Scientist: How does a small helical binder grip a patch of aromatic rings and methionines interspersed with positive charges? That is the problem posed by this nitroreductase from Luteipulveratus.

The target is: MWQKANPRNITMAQWLPYFFVVLETTGRRTGEARQVPVARGPIEGDVAWLISVHGSHANYAHNIADDPRVRLRVGRNWRAGSARLEPMDPKILAMFSPFAKFGMRMTEHDPQLVRIDLDPR

The starting minibinder is: MTRKERLLEAVKSLRERLRRSGEASPKTLRRFTKLIEFIEETPPEEVTPGYVMEILVIVILILMFN

Predicted starting complex, target first:
């Protein structure tokens, strides 16, 4: 529901920008852009945070490990940056909305943080 | 009653009505149970009007994917 890759879920990110963003990574096997809707996390200055509810098992987690260059769509605006997975940190988690925290609670895996160091505007 | 208590009562009542009517799938009922647990674990002072609005969005999404 929160993290399933589905073309209609990507469209939902355009209609529900308060709750979702789109993370674009480079496919590890294909070299092609892969877009996944993710629950919106805090964006402070040039750092964006997301929760990978599948942790290191997510396809985009594998893509990030191979090529950390990503793009993040918030509403209608894209920003490029470099991403990495980080262990869950309660101080960072506290900055997430109830919506994102509930989505994390539904996971079948150990969730991890995604830190994106966004390029300067 | 606190805002947290009112929210819990509303969500629990909805889950029970859906259970009795048979209109909710077992998966939907489990999602409501997990939502109730999430609210119960939230300190009462964090159950703001904004928090309640987000819970209502979650309820709508759970029902949409019933």
């Amino acid at each position: 529901m929160w993290q399933k890759a589905n073309p209609r879920n990507i469209t939902m990110a355009q209609w529900l920008p308060y709750f979702f963003v789109v993370l674009e990574t480079t496919g590890r096997r294909t070299g092609e852009a892969r877009q996944v809707p993710v629950a919106r996390g805090p964006i402070e200055g040039d750092v964006a945070w997301l929760i990978s509810v599948h942790g290191s098992h997510a396809n985009y987690a594998h893509n990030i490990a191979d090529d950390p260059r990503v793009r993040l769509r918030v509403g209608r605006n894209w920003r490029a940056g470099s991403a990495r997975l980080e262990p869950m940190d309660p101080k960072i988690l506290a900055m997430f909305s109830p919506f994102a925290k509930f989505g994390m609670r539904m996971t079948e895996h150990d969730p991890q943080l995604v830190r994106i160091d966004l390029d300067p505007r | 009653m606190t805002r947290k208590e009112r929210l819990l009562e509303a969500v629990k009542s909805l889950r029970e009505r859906l259970r009795r009517s048979g209109e909710a799938s077992p998966k939907t009922l489990r999602r409501f149970t997990k939502l109730i647990e999430f609210i119960e674990e939230t300190p009462p002072e964090e159950v703001t009007p904004g928090y309640v609005m987000e819970i209502l969005v979650i309820v709508i999404l759970i029902l949409m994917f019933n």

Colleague: It has to cover the greasy surface while accommodating the polar groups. Initially, its second helix lies against target F102, R105 and M106, and its third against target Y18, F19, P98 and F99. All structures and binding outcomes here are computed predictions, not measurements.

Scientist: What do the binder mutations K34->W and I58->Y do?

Colleague: The variant is predicted to bind far worse. Originally, K34 in the second helix touches target M106, and I58 in the third meets target W2, F99 and F102. Bulky rings may crowd these spots, but the variant cannot be placed reliably.

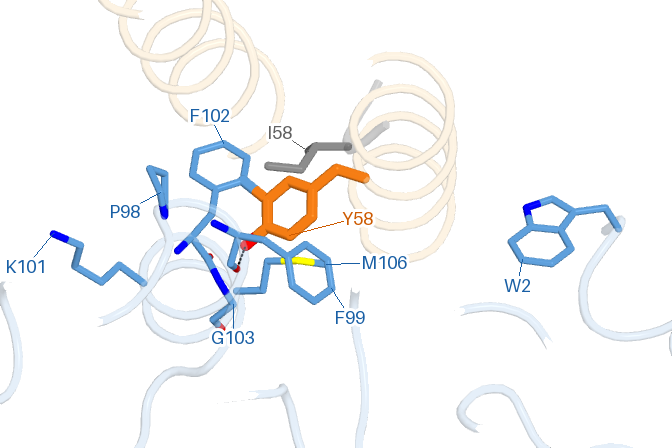
I58->Y near target W2, F99 and F102, with the old side chain gray, the new one orange and target residues blue. Throughout, dashed lines are the polar contacts of just the one model drawn; the text goes by what most predictions agree on, which may be fewer bonds.

Scientist: What about Y51->F with E54->L?

Colleague: A large predicted loss. Both original residues touch target P98, and E54 hydrogen-bonds to target Y18 and the F99 backbone. Leucine's side chain cannot make those bonds, a plausible cause, though the new arrangement is uncertain.

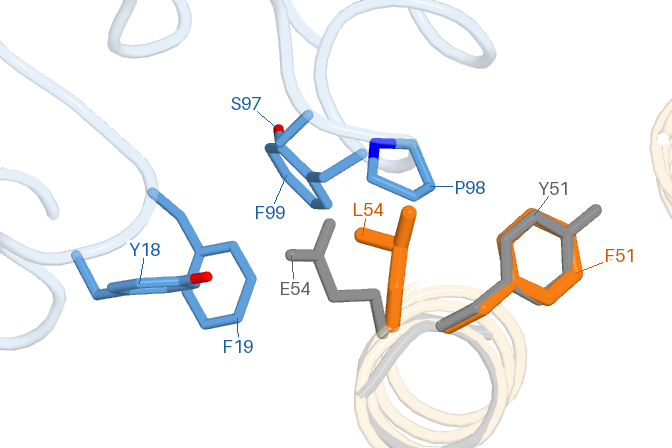
E54->L and Y51->F, overlaid on the earlier pose, near target Y18, P98 and F99.

Scientist: And K34->E with F38->I?

Colleague: This ranks far worse, with no dependable placement. Binder F38 normally spans target P98, K101, F102 and R105. Isoleucine probably covers less, although reversing the charge beside target M106 could also matter.

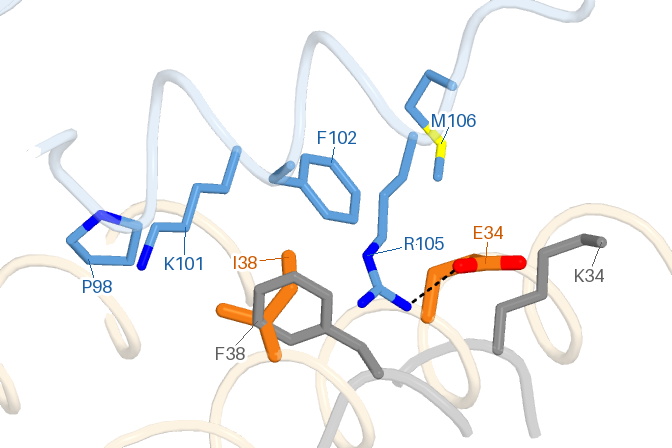
F38->I and K34->E near target F102, R105 and M106.

Scientist: How do L35->I and V57->F fare?

Colleague: They are predicted to bind much more weakly. Binder L35 rests on target F102, and V57 on target F19. Isoleucine branches near the backbone and phenylalanine adds bulk, but the geometry is too uncertain to blame either.

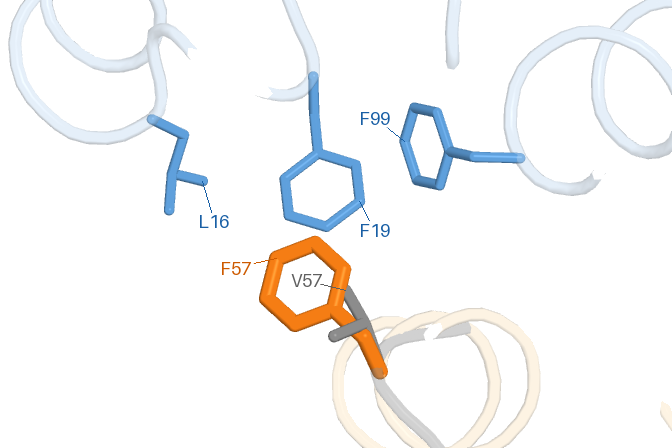
V57->F, overlaid on the earlier pose, near target L16, F19 and F99.

Scientist: And L35->M with Y51->F?

Colleague: Again a large predicted loss, so the start remains the current lead. The mutations put a more flexible chain by target F102 and remove a hydroxyl from the ring touching target P98. No trustworthy contacts emerge to explain the result.

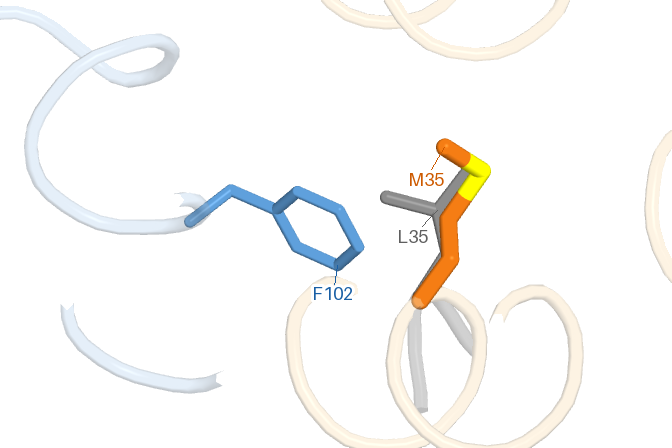
L35->M beside target F102.

Scientist: What happens with E54->D and I62->F?

Colleague: The variant is predicted to bind better and becomes the current lead. The shorter D54 gives up the hydrogen bond to target Y18, keeps the one to the F99 backbone, and nestles against P98 and F99. Binder F62 reaches target F102, whereas I62 has no steady partner. Elsewhere, binder V57 gains target F99 and binder F65 gains target R8, while binder F38 loses target P98. Either mutation could be responsible.

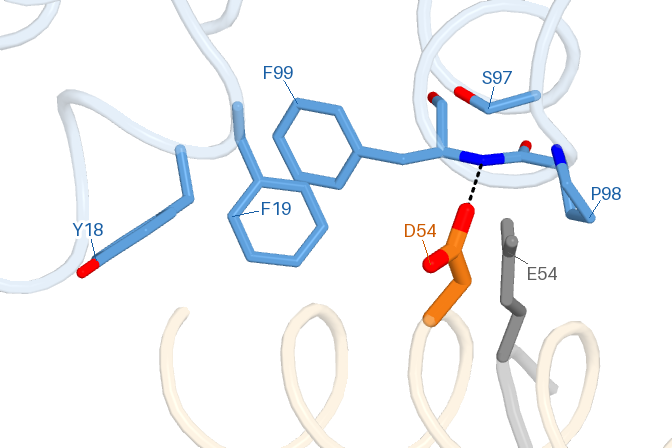
E54->D near target Y18, P98 and F99.

Scientist: From there, what about Y51->V and D54->E?

Colleague: The pair ranks far worse, and its position on the target is unresolved. Both replaced residues touch target P98. Valine may fall short of it, while the longer acid may fit less snugly.

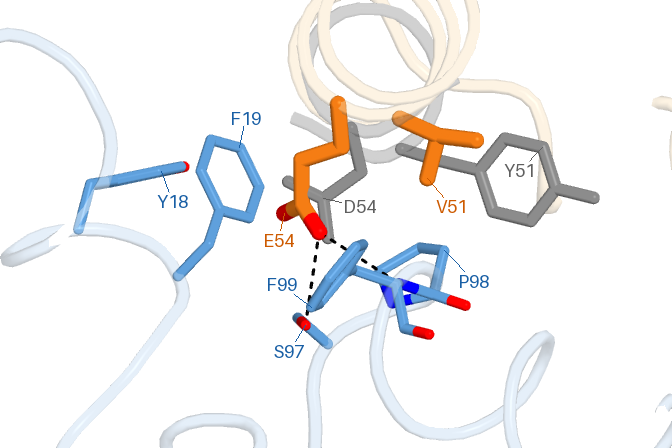
D54->E and Y51->V near target S97, P98 and F99.

Scientist: And D54->I with F65->I?

Colleague: That is predicted to bind far worse. Isoleucine cannot reproduce the aspartate's hydrogen bond to the target backbone, and may not reach target M1 and R8 as binder F65 does. This is inference, since the variant has no clear placement.

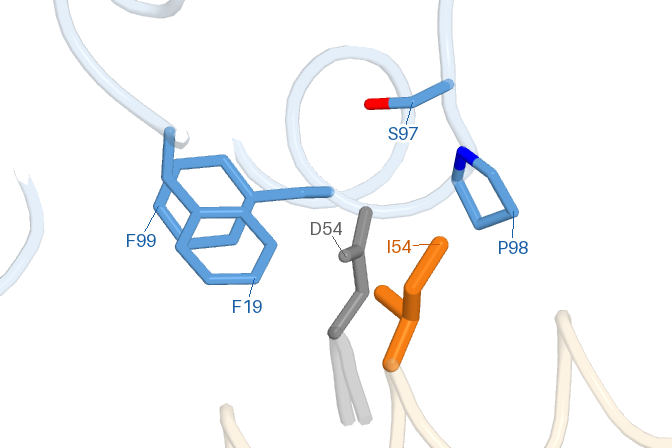
D54->I near target F19, P98 and F99.

Scientist: What do K34->A and I58->V give?

Colleague: A large predicted loss. Binder A34 still touches target M106, and V58 keeps target F99 and F102 but loses W2. Binder F65 also parts from target R8. The smaller side chains probably fill the interface less completely.

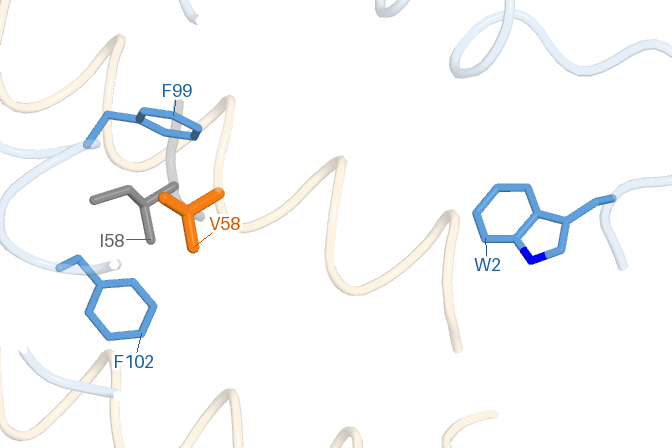
I58->V near target W2, F99 and F102.

Scientist: How about F38->E and D54->W?

Colleague: The variant is predicted to bind much more weakly, in no reliable orientation. A charge replaces the ring lying on target K101 and F102, and a large ring replaces the small acid bonded to target F99. Both look chemically mismatched.

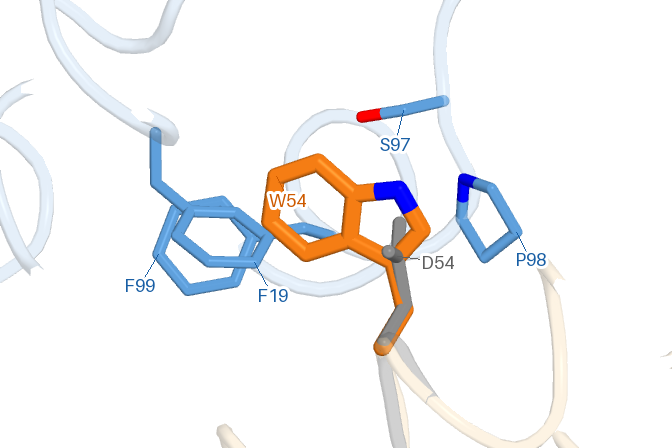
D54->W, overlaid on the earlier pose, near target F19, P98 and F99.

Scientist: And F38->Q with F62->V?

Colleague: It ranks far worse. Both binder rings contact target F102, so a polar amide and a small valine plausibly leave it poorly covered. The new contacts cannot be established.

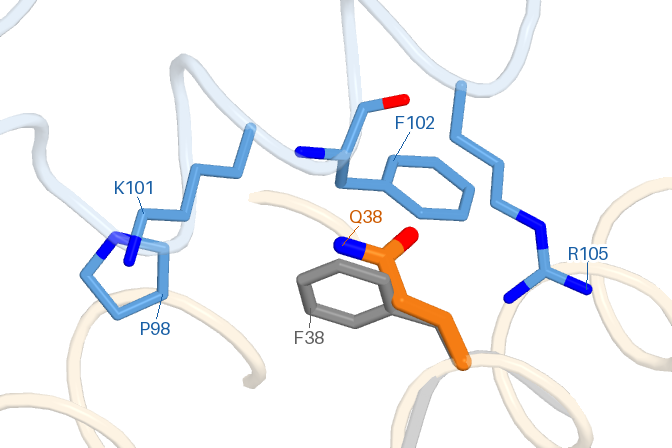
F38->Q, overlaid on the earlier pose, near target K101 and F102.

Scientist: What about K34->R with V57->F?

Colleague: A predicted gain, and both join the current lead. Binder R34 keeps target M106 and adds F102. Where V57 touches target F19 and F99, F57 also reaches L16 and F20, apparently filling a hydrophobic recess. The same ring ranks far worse alongside L35->I in the starting design, so the accompanying residues seem to matter.

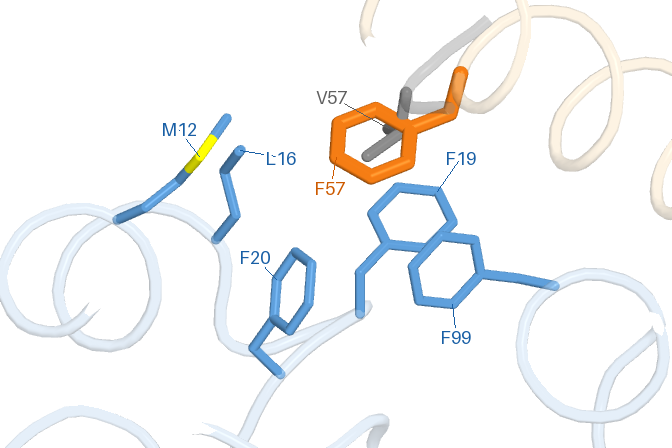
V57->F near target L16, F19, F20 and F99.

Scientist: What follows from D54->E and I58->F?

Colleague: The variant is predicted to bind far worse. Binder I58 sits against target F99 and F102, where a ring may be too large, and a longer acid may disturb the backbone hydrogen bond. No firm structure separates these possibilities.

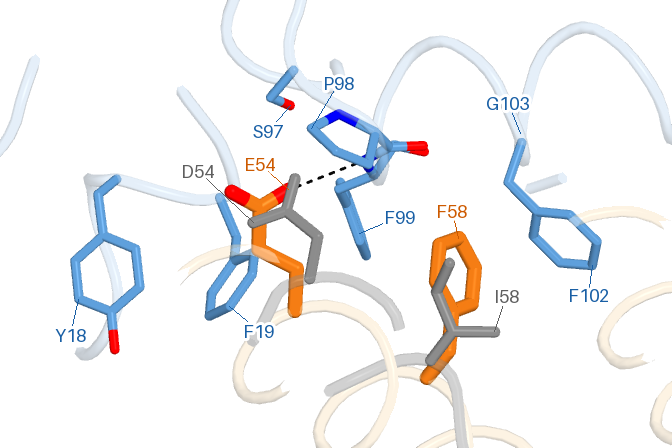
D54->E and I58->F near target P98, F99 and F102.

Scientist: And D54->E with L61->F?

Colleague: Another large predicted loss. Binder E54 keeps the backbone hydrogen bond and touches target F19, but no longer lies snugly against F99. Binder F61 keeps target M12 while trading F99 for W2. Poorer coverage of target F99 may be the shared cost.

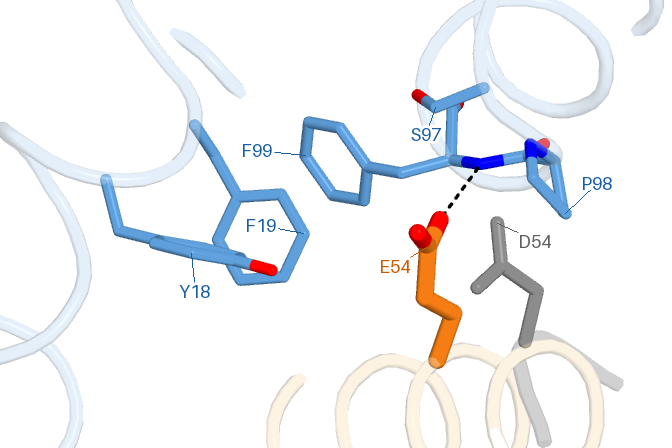
D54->E near target F19, P98 and F99.

Scientist: How do F57->Y and L61->I fare?

Colleague: They rank far worse, leaving the binding mode uncertain. Tyrosine may push a hydroxyl into the oily recess by target L16 and F20, and isoleucine may fit target M12 and F99 less well than leucine.

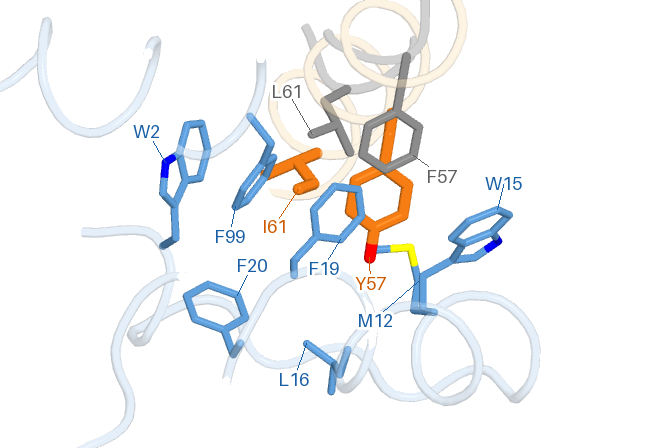
F57->Y and L61->I near target M12, L16, F20 and F99.

Scientist: What about M53->F and V59->I?

Colleague: This variant is predicted to bind more tightly and becomes the current lead. Binder M53 has no lasting target contact, but F53 meets target Y18 and F19, and neighbouring binder D54 now touches F19 too. Position 59 makes no steady contact either way. The new aromatic contacts are the likelier explanation, though an indirect effect of I59 remains possible.

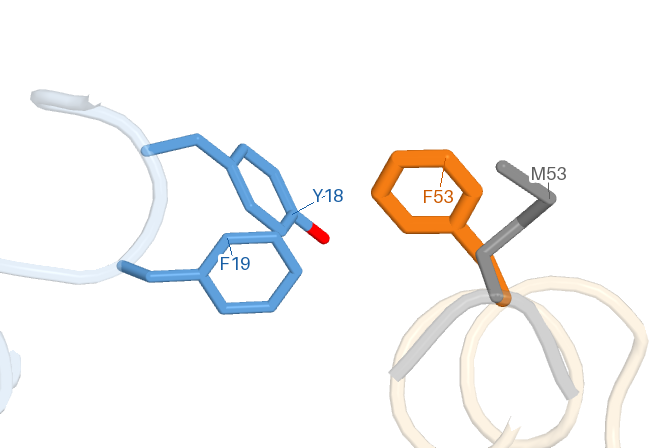
M53->F beside target Y18 and F19.

Scientist: And F38->W with F57->M?

Colleague: A large predicted loss, so neither is kept. Binder W38 retains target P98 and F102 but exchanges K101 for R105. Binder M57 loses target F20, and binder D54 loses target F19. Methionine may underfill the recess, or tryptophan may shift the fit.

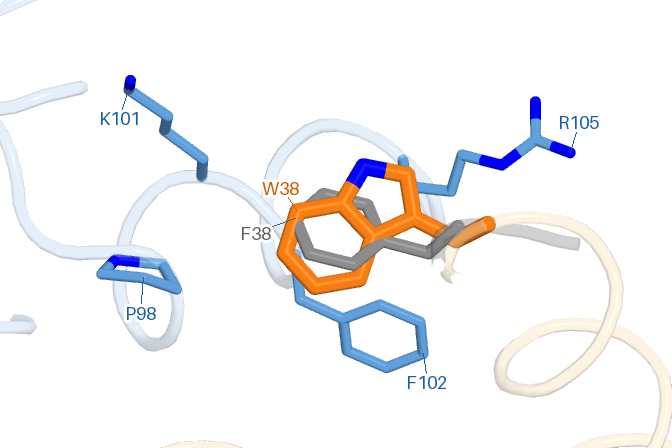
F38->W near target P98, K101, F102 and R105.

Scientist: Which design is best overall?

Colleague: The one carrying K34->R, M53->F, E54->D, V57->F, V59->I and I62->F. It is predicted to bind far better than the start, with a confidently modelled interface.

Its sequence is: MTRKERLLEAVKSLRERLRRSGEASPKTLRRFTRLIEFIEETPPEEVTPGYVFDILFIIILFLMFN

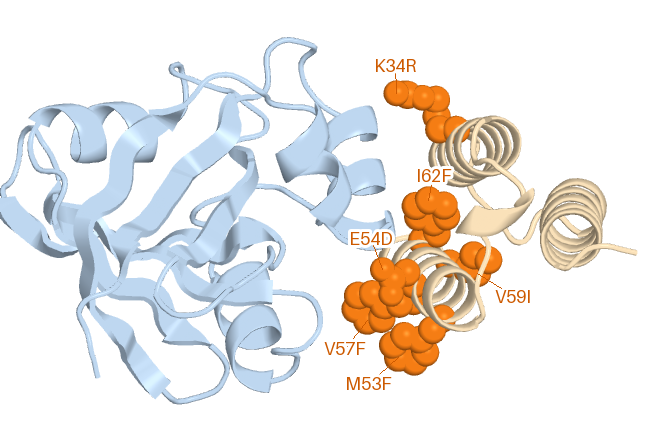
The final complex, with the target pale blue, the binder pale orange and side chains that differ from the start as orange spheres.

Scientist: So what does this target want from a binder?

Colleague: The predictions favor close hydrophobic coverage of target F19, F99 and F102, though paired mutations leave individual preferences inferred. On the binder, that means phenylalanines at 53 and 57 against the target loop around F19, and at 38 and 62 around target F102. Aliphatic L35, I58 and L61 fill in between, while binder Y51 and F65 cover target P98 and R8 respectively.

The favored polar groups are a short acid at binder 54, hydrogen-bonded to the target F99 backbone, and binder R34 and E41, which engage target R105 through a backbone hydrogen bond and a salt bridge respectively.

The predictions argue against hydrophobic residues at 54, rings or a smaller side chain at 58, and replacing F38 or F57. Even conservative swaps at 35, 51 and 61 appear only in variants that rank far worse, suggesting that shape matters here as well as hydrophobicity.